# Side-chain substitutions in a minibinder for a streptococcal conjugal transfer protein

The target is a conjugal transfer protein from Streptococcus, or possibly one domain of it.

Target sequence: MAKVGLNFGEKMQIADKTYRILNDGLVDLKEIFGELSFRSFEGSDLIYADDTTQPRRQDGTYPQIPTGESRGLIVGIFSSVQAQTEFFTLVDTSLGEFESLQLKYRDPIELEDIIVTYSSVGSNQFKLFASKIKKKGTVNTLVKDSQQTKQDKKD

Starting minibinder, the first template: DYKKEKDKLLEIMIKMIDLMEKNKVSKKIKRQYSLLFFRSLRVISSKDLDEKKFQSAKKAYLDFAEANENIFSSVIPLLQ

Predicted complex (target, then binder):
Amino acid sequence: MAKVGLNFGEKMQIADKTYRILNDGLVDLKEIFGELSFRSFEGSDLIYADDTTQPRRQDGTYPQIPTGESRGLIVGIFSSVQAQTEFFTLVDTSLGEFESLQLKYRDPIELEDIIVTYSSVGSNQFKLFASKIKKKGTVNTLVKDSQQTKQDKKD
Amino acid sequence: DYKKEKDKLLEIMIKMIDLMEKNKVSKKIKRQYSLLFFRSLRVISSKDLDEKKFQSAKKAYLDFAEANENIFSSVIPLLQ
Repeated sequence: MAKVGLNFGEKMQIADKTYRILNDGLVDLKEIFGELSFRSFEGSDLIYADDTTQPRRQDGTYPQIPTGESRGLIVGIFSSVQAQTEFFTLVDTSLGEFESLQLKYRDPIELEDIIVTYSSVGSNQFKLFASKIKKKGTVNTLVKDSQQTKQDKKD
Repeated sequence: DYKKEKDKLLEIMIKMIDLMEKNKVSKKIKRQYSLLFFRSLRVISSKDLDEKKFQSAKKAYLDFAEANENIFSSVIPLLQ
């Protein structure tokens, strides 16, 4: 069968599922996505498992129940080059960490460690991952304005 | 049902990445391919995929491969 003979990218494990990395040979993720800005928080990318406490359906499969674990947080991020919102799962960002950023609609952001993946298993064959999200350019501006304002008032 | 056809096209899409790496293609070709790749992957993964959309994605790949035949000659027959 062709599954063993397919020349896909390197496999990686993300939580409960194995993905193929499709960004081998892609030169520049900045060229693909351009400038990024925040659009939405979509909740957790929940991991589901068979509920074997229930009878099987007619097709022989079990009902699905959330395991209480997730792959990460789903964020909607507008890409200037793609001219649409792309959905990324943040695999190394806790909810508390994300909430501390206080991201607002259209805030410019950066994503760390973007990975484009393909999975031949299940219904969500194309997925985007990143490790962390950051608000672009805000910290330096706040520190500069605060320091200058305090010194001017003193004088 | 497009599962077999999608799998075949995706295999070709991955082979083209390997060919670009082997041939150390220009930044322009990599950029053009990256944009084509993302658009096509989104189309073939869509819930509303139909024959017209699938053939359009396949045609875009054939056109790109033919425009860069020196790199992609081996996959052109597979896209027809």

All structures and effects described here come from computation, and none has been measured in an experiment.

## The middle of helix 2

Step 1 makes the substitution F38E in helix 2 of the binder. Predicted binding is reduced, and the template is kept. F38 lies against target residues I32, F33 and Q82, whereas the glutamate variant cannot be placed reliably on the target. A charged carboxylate is probably a poor match for this largely nonpolar patch.

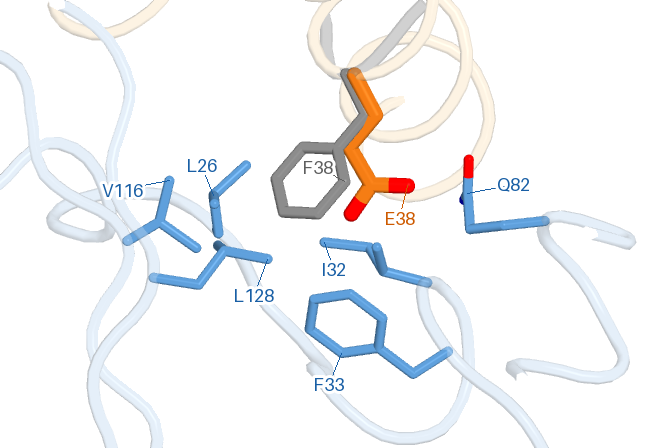
F38E, with the variant laid onto the earlier pose, showing the old side chain in gray, the new one in orange and target residues including I32, F33 and Q82 in blue. In every panel, a dashed line is a polar contact in that particular model; the text follows the consensus of the predictions, so the two can differ.

## Positions beside the target's loops

Step 2 introduces E21K in helix 1. The predicted effect is positive, and this variant becomes the template. E21 only grazes target G25, but K21 rests against it and forms a salt bridge with target D24. Replacing a like charge near D24 with an opposite one is a plausible source of the gain. The binder also moves, bringing its L10, I14 and Y33 against target F126, Y118 and L26, respectively.

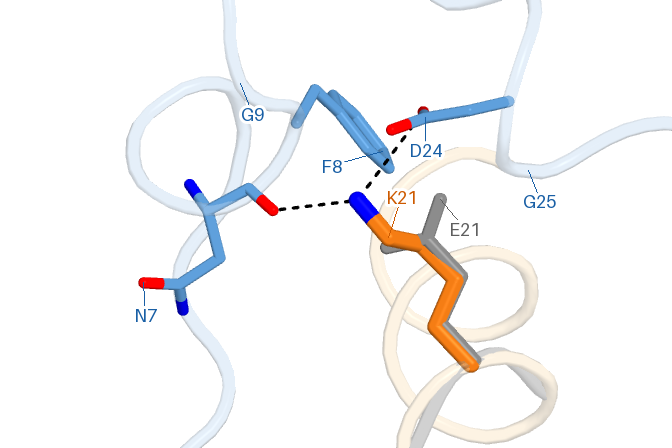
E21K near target F8, D24 and G25, with the old binder laid onto the new pose.

In step 3, S45G in helix 2 is predicted to be advantageous and is carried forward. Serine has no lasting contact here, while the glycine backbone hydrogen-bonds to the backbone of target Q125. Having no side chain may let glycine draw the chains closer. As the binder resettles, its K6 gains a hydrogen bond to target Q125 and its F38 reaches target E86 and F126, although some helix 1 packing from the previous step is lost.

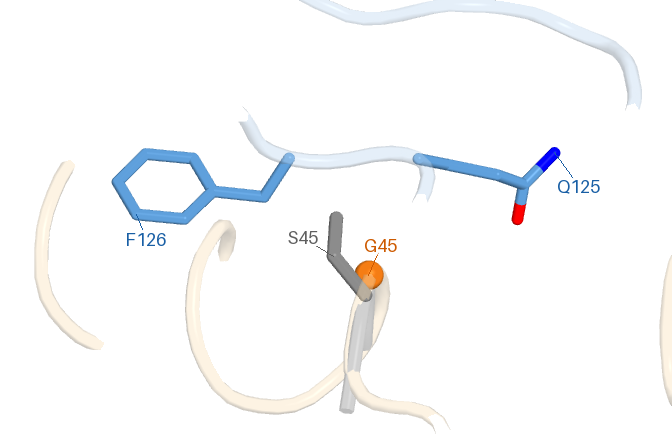
S45G beside target Q125 and F126, with the old binder laid onto the new pose.

## Along the face of helix 2

Step 4, S34V, is computed to be strongly unfavorable, so the template retains serine. Both side chains touch target I32, and the variant loses a salt bridge between binder K27 and target E31. A branched side chain may be awkward here, but the contacts do not clearly explain so large an effect.

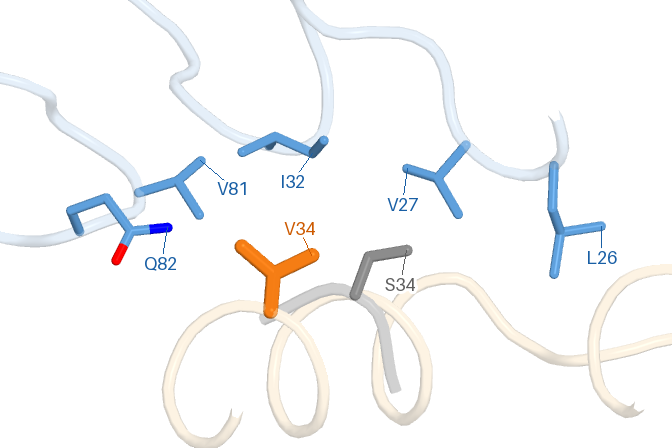
S34V among target L26, V27 and I32.

With F37V in step 5, predicted binding is essentially unchanged, and the template stays as it is. Valine gives up the ring's contact with target L22, and the binder also loses the K21 salt bridge and the G45 hydrogen bond. Meanwhile, binder L10, I14 and I17 gain contacts with target L22, G9 and D24, respectively, which may offset the losses.

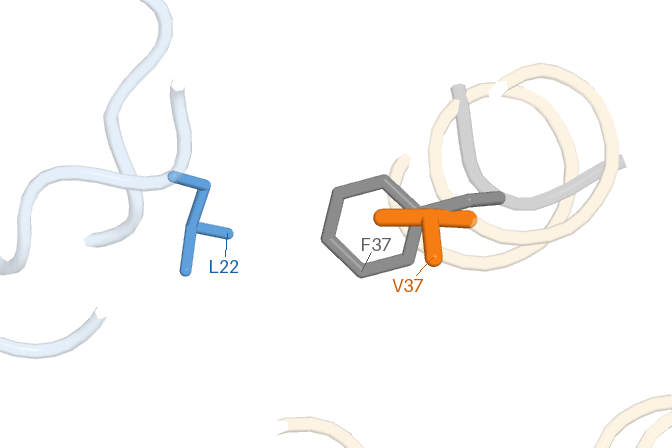
F37V next to target L22.

Step 6 tests L35K. Its predicted effect is negative, and it is set aside. Leucine lightly brushes target I32, V81 and Q82, while lysine finds no regular partner. Binder L41 also parts from target Y118, and the G45 hydrogen bond disappears. Even a marginal nonpolar contact may help to seat the rest of the helix.

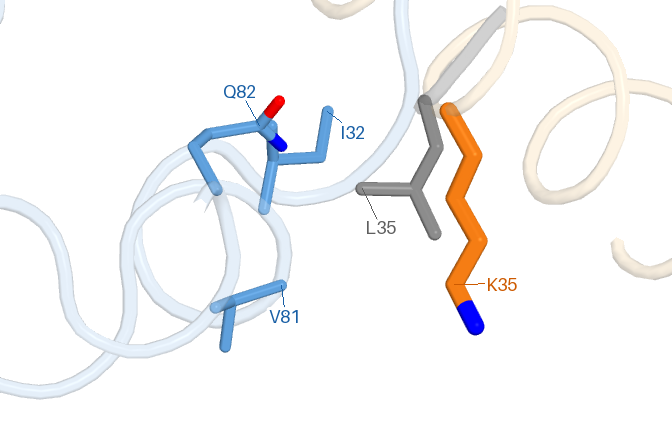
L35K with target I32, V81 and Q82.

R42D, in step 7, is predicted to be damaging and is not kept. Arginine lies along target Q84 and F126 and forms a salt bridge with target E86. Aspartate scarcely reaches Q84, and binder L41 again leaves target Y118. The likely problem is a side chain that is too short and carries the same charge as E86.

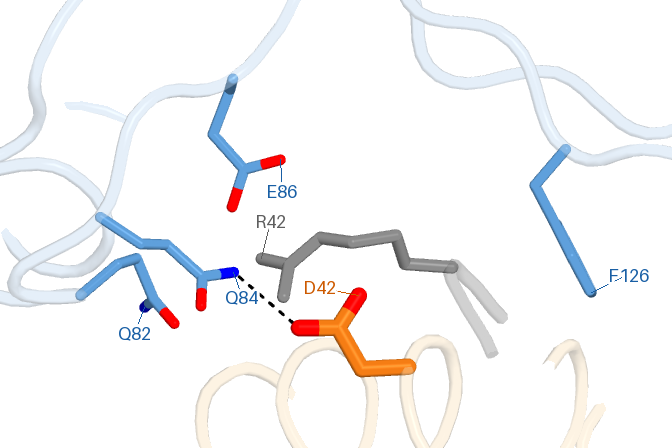
R42D with target Q84, E86 and F126.

Step 8 makes F38Y. Predicted binding is improved, and tyrosine joins the template. The ring keeps its contacts with target F33, Q82, E86 and F126, exchanges L128 for I32, and adds a hydrogen bond to E86. Tyrosine seems to suit a nonpolar pocket with a carboxylate at its edge. Other gains may contribute: binder G45 now bonds to the backbone of target F126, and binder K47 meets target N124.

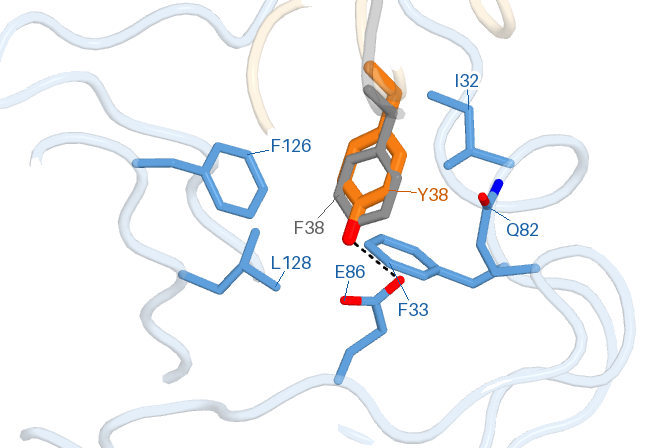
F38Y among target I32, F33, E86 and F126.

In step 9, R42P has a strongly negative predicted effect and is discarded. In this template arginine hydrogen-bonds to target Q82 and Q84, besides pairing with E86 and leaning on F126. Proline does none of this. It also lacks the amide hydrogen that a regular helix needs, so distortion may explain why binder L41 loses target L22 and G45 loses its backbone bonds.

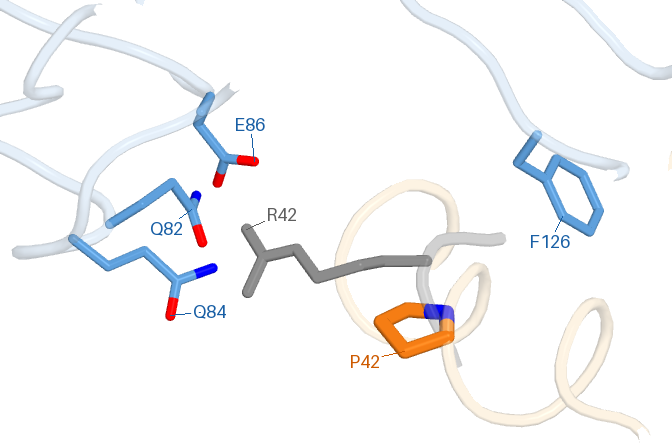
R42P with target Q82, Q84, E86 and F126.

## The lysines of helix 1

Step 10, K21I, is computed to be unfavorable, and lysine remains. K21 pairs with target D24 and touches target L26, whereas isoleucine makes no persistent contact. Binder R39 also loses its hydrogen bond to target Q82. Together with step 2, this suggests that a long, positive side chain suits the site better than an acidic or branched nonpolar one.

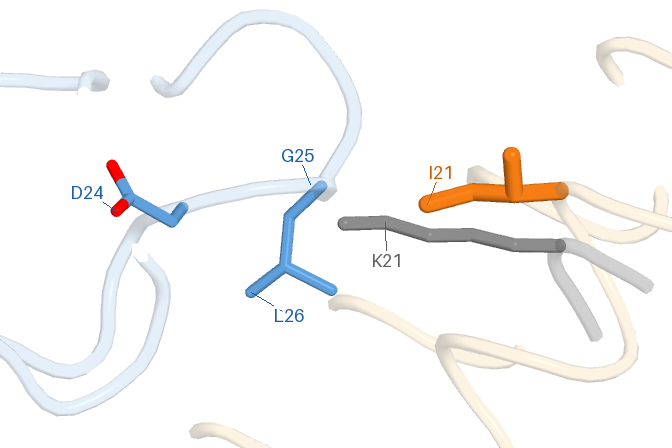
K21I near target D24, G25 and L26.

For K6I in step 11, predicted binding is reduced, so the template is unaltered. Isoleucine cannot replace the lysine's hydrogen bond to target Q125, and the bonds made by binder G45 and R39 vanish too. K6 may help to hold the target segment that G45 also engages.

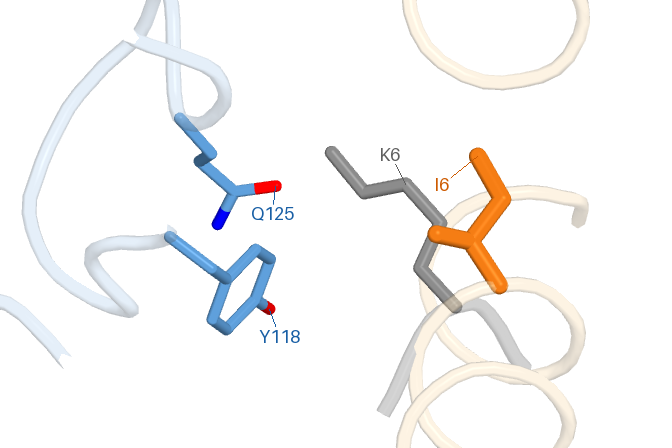
K6I near target Y118 and Q125.

## Around target F126

Step 12 introduces L41Y, which is predicted to be severely damaging and is dropped. Leucine nestles among target L22, Y118 and F126. Of these, tyrosine keeps only F126, while adding a hydrogen bond to target E86. The binder changes position, breaking the links from its K6 and E11 to target Q125 and R20, although its D18 now pairs with R20. The larger ring apparently cannot occupy the site as leucine does.

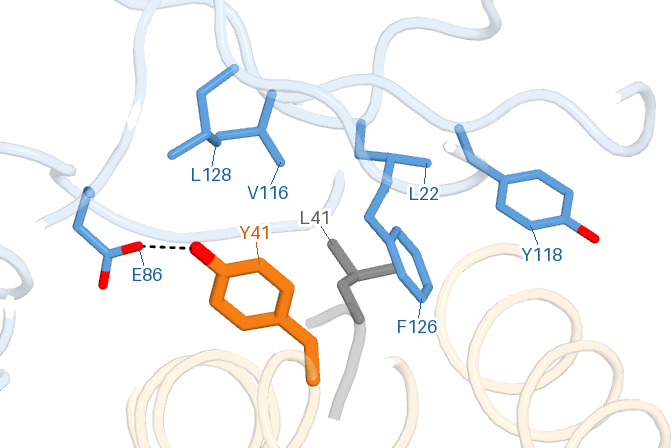
L41Y among target L22, E86, Y118 and F126.

Step 13 restores serine with G45S. The predicted effect is negative, and glycine stays. The backbone hydrogen bonds to target Q125 and F126 give way to a glancing contact with F126, and binder K47 parts from target N124. As in step 3, even a small side chain seems to hinder the approach of the backbones.

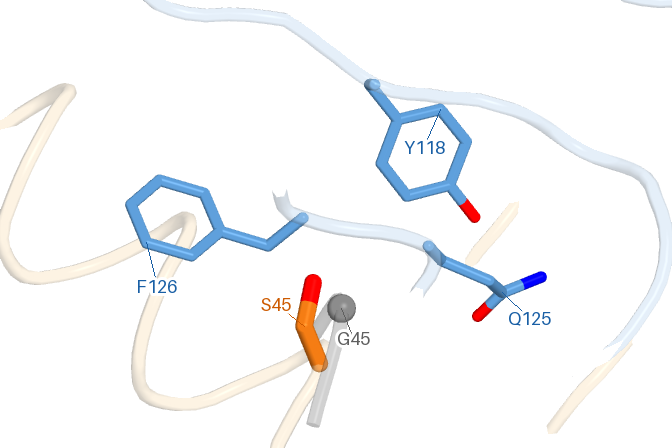
G45S beside target Y118, Q125 and F126.

L41H, in step 14, is computed to be highly unfavorable and is not adopted. Like tyrosine, histidine hydrogen-bonds to target E86 and touches F126 but gives up L22 and Y118. Binder G45 also loses its bond to target Q125. A new polar contact appears to be poor compensation for lost hydrophobic packing.

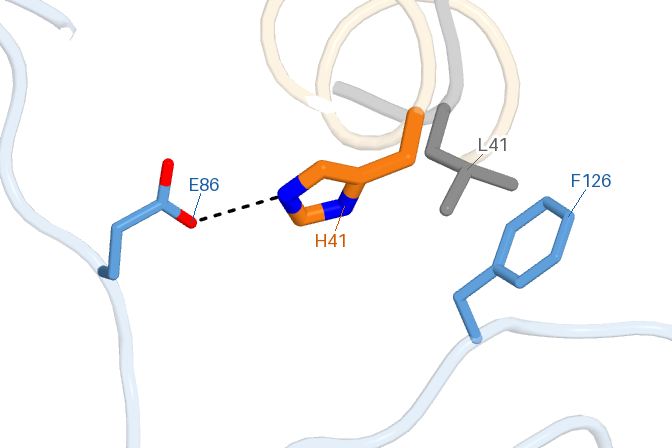
L41H with target E86 and F126, the old binder laid onto the new pose.

Step 15 makes Y38E, and predicted binding is sharply reduced, leaving the template as before. Tyrosine fills the space among target I32, F33, Q82 and F126 and bonds to E86. With glutamate, as in step 1, no dependable bound arrangement emerges. The substitution probably both empties the pocket and brings a negative charge toward E86.

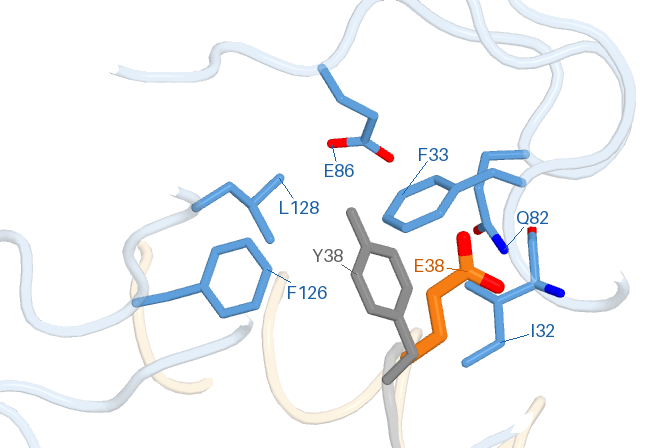
Y38E among target I32, F33, E86 and F126, with the variant laid onto the earlier pose.

In step 16, the predicted effect of L41Q is strongly negative, and leucine is retained. Glutamine touches target F126 but neither L22 nor Y118, and the backbone bond from binder G45 to F126 is lost. Since glutamine is close to leucine in size, bulk alone is unlikely to explain the results at position 41. All three replacements put a polar group where a nonpolar one seems to be preferred.

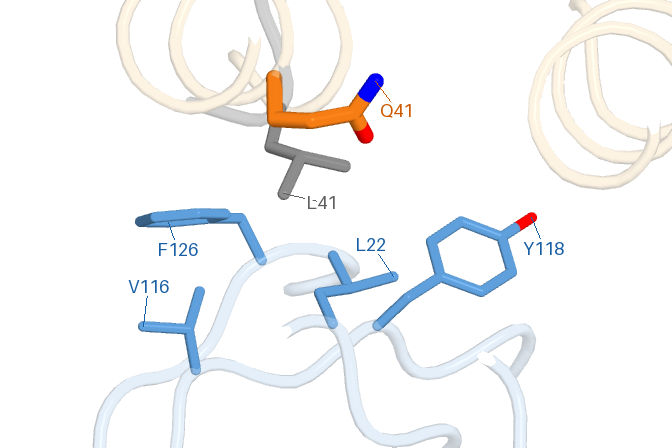
L41Q among target L22, Y118 and F126.

## The binder's amino terminus

Step 17, Y2K in helix 1, is computed to be favorable and enters the template. Neither residue maintains contact with the target, so the contacts do not explain the gain. The salt bridge between binder K21 and target D24 is actually lost, which suggests that the value of K21 need not depend on that particular pairing.

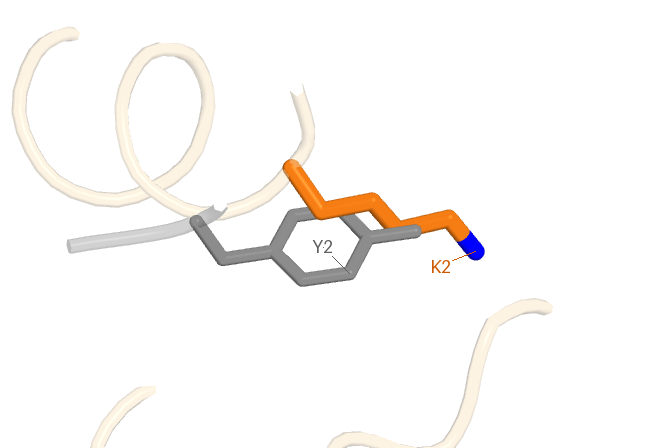
Y2K, with no target residue close enough to be drawn.

## The pocket beside target E86

Step 18 tests Y38F. It is predicted to be very damaging, and tyrosine is kept. Phenylalanine preserves most of the ring contacts, trading target V116 for L128, but cannot hydrogen-bond to E86. Binder R42 also parts from target F126, and binder K47 loses a backbone bond to target S123, although the K21 salt bridge returns. Because the side chains differ only by a hydroxyl, this step and step 8 both point to that group, probably acting through E86.

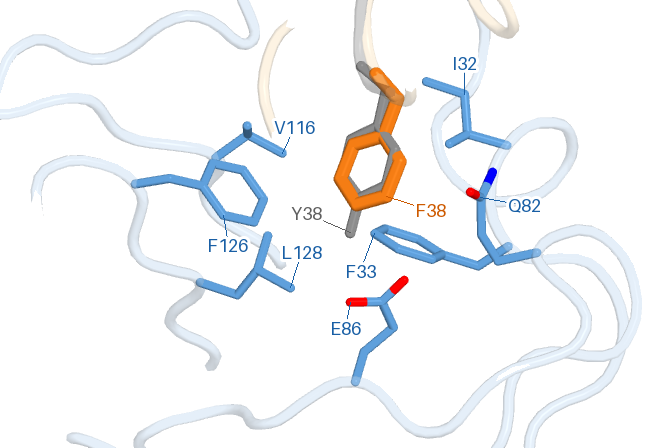
Y38F among target F33, E86, V116, F126 and L128.

## The whole interface

The best design overall is the template from step 17, carrying Y2K/E21K/F38Y/S45G. Its predicted binding is greatly improved over the start, and its interface is modelled with confidence.

Final sequence: DKKKEKDKLLEIMIKMIDLMKKNKVSKKIKRQYSLLFYRSLRVIGSKDLDEKKFQSAKKAYLDFAEANENIFSSVIPLLQ

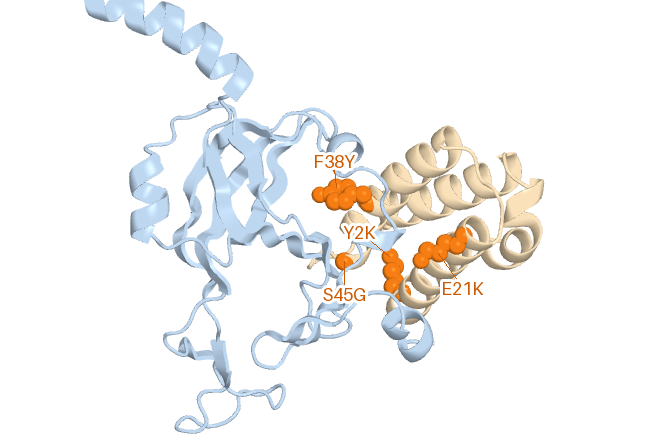
The final complex, with the target in pale blue, the binder in pale orange and the side chains that differ from the start as orange spheres.

The predictions favor an interface carried by binder positions 38, 41, 42 and 45. Position 38 is best served by tyrosine, with its ring against target I32, F33 and F126 and its hydroxyl available to E86. Position 41 calls for nonpolar leucine among target L22, Y118 and F126, and position 42 for a long, positive arginine that reaches E86. Glycine at 45 lets the backbone pair with target Q125 and F126.

Around this core, the predictions favor lysine at binder positions 6 and 21, serine over valine at 34, and leucine over lysine at 35. Lysine is also preferred at position 2, away from the interface, while position 37 tolerates valine. They argue against acidic residues at 21, 38 and 42, proline at 42, isoleucine at 6 or 21, serine at 45, and polar groups at 41, even those that add a hydrogen bond.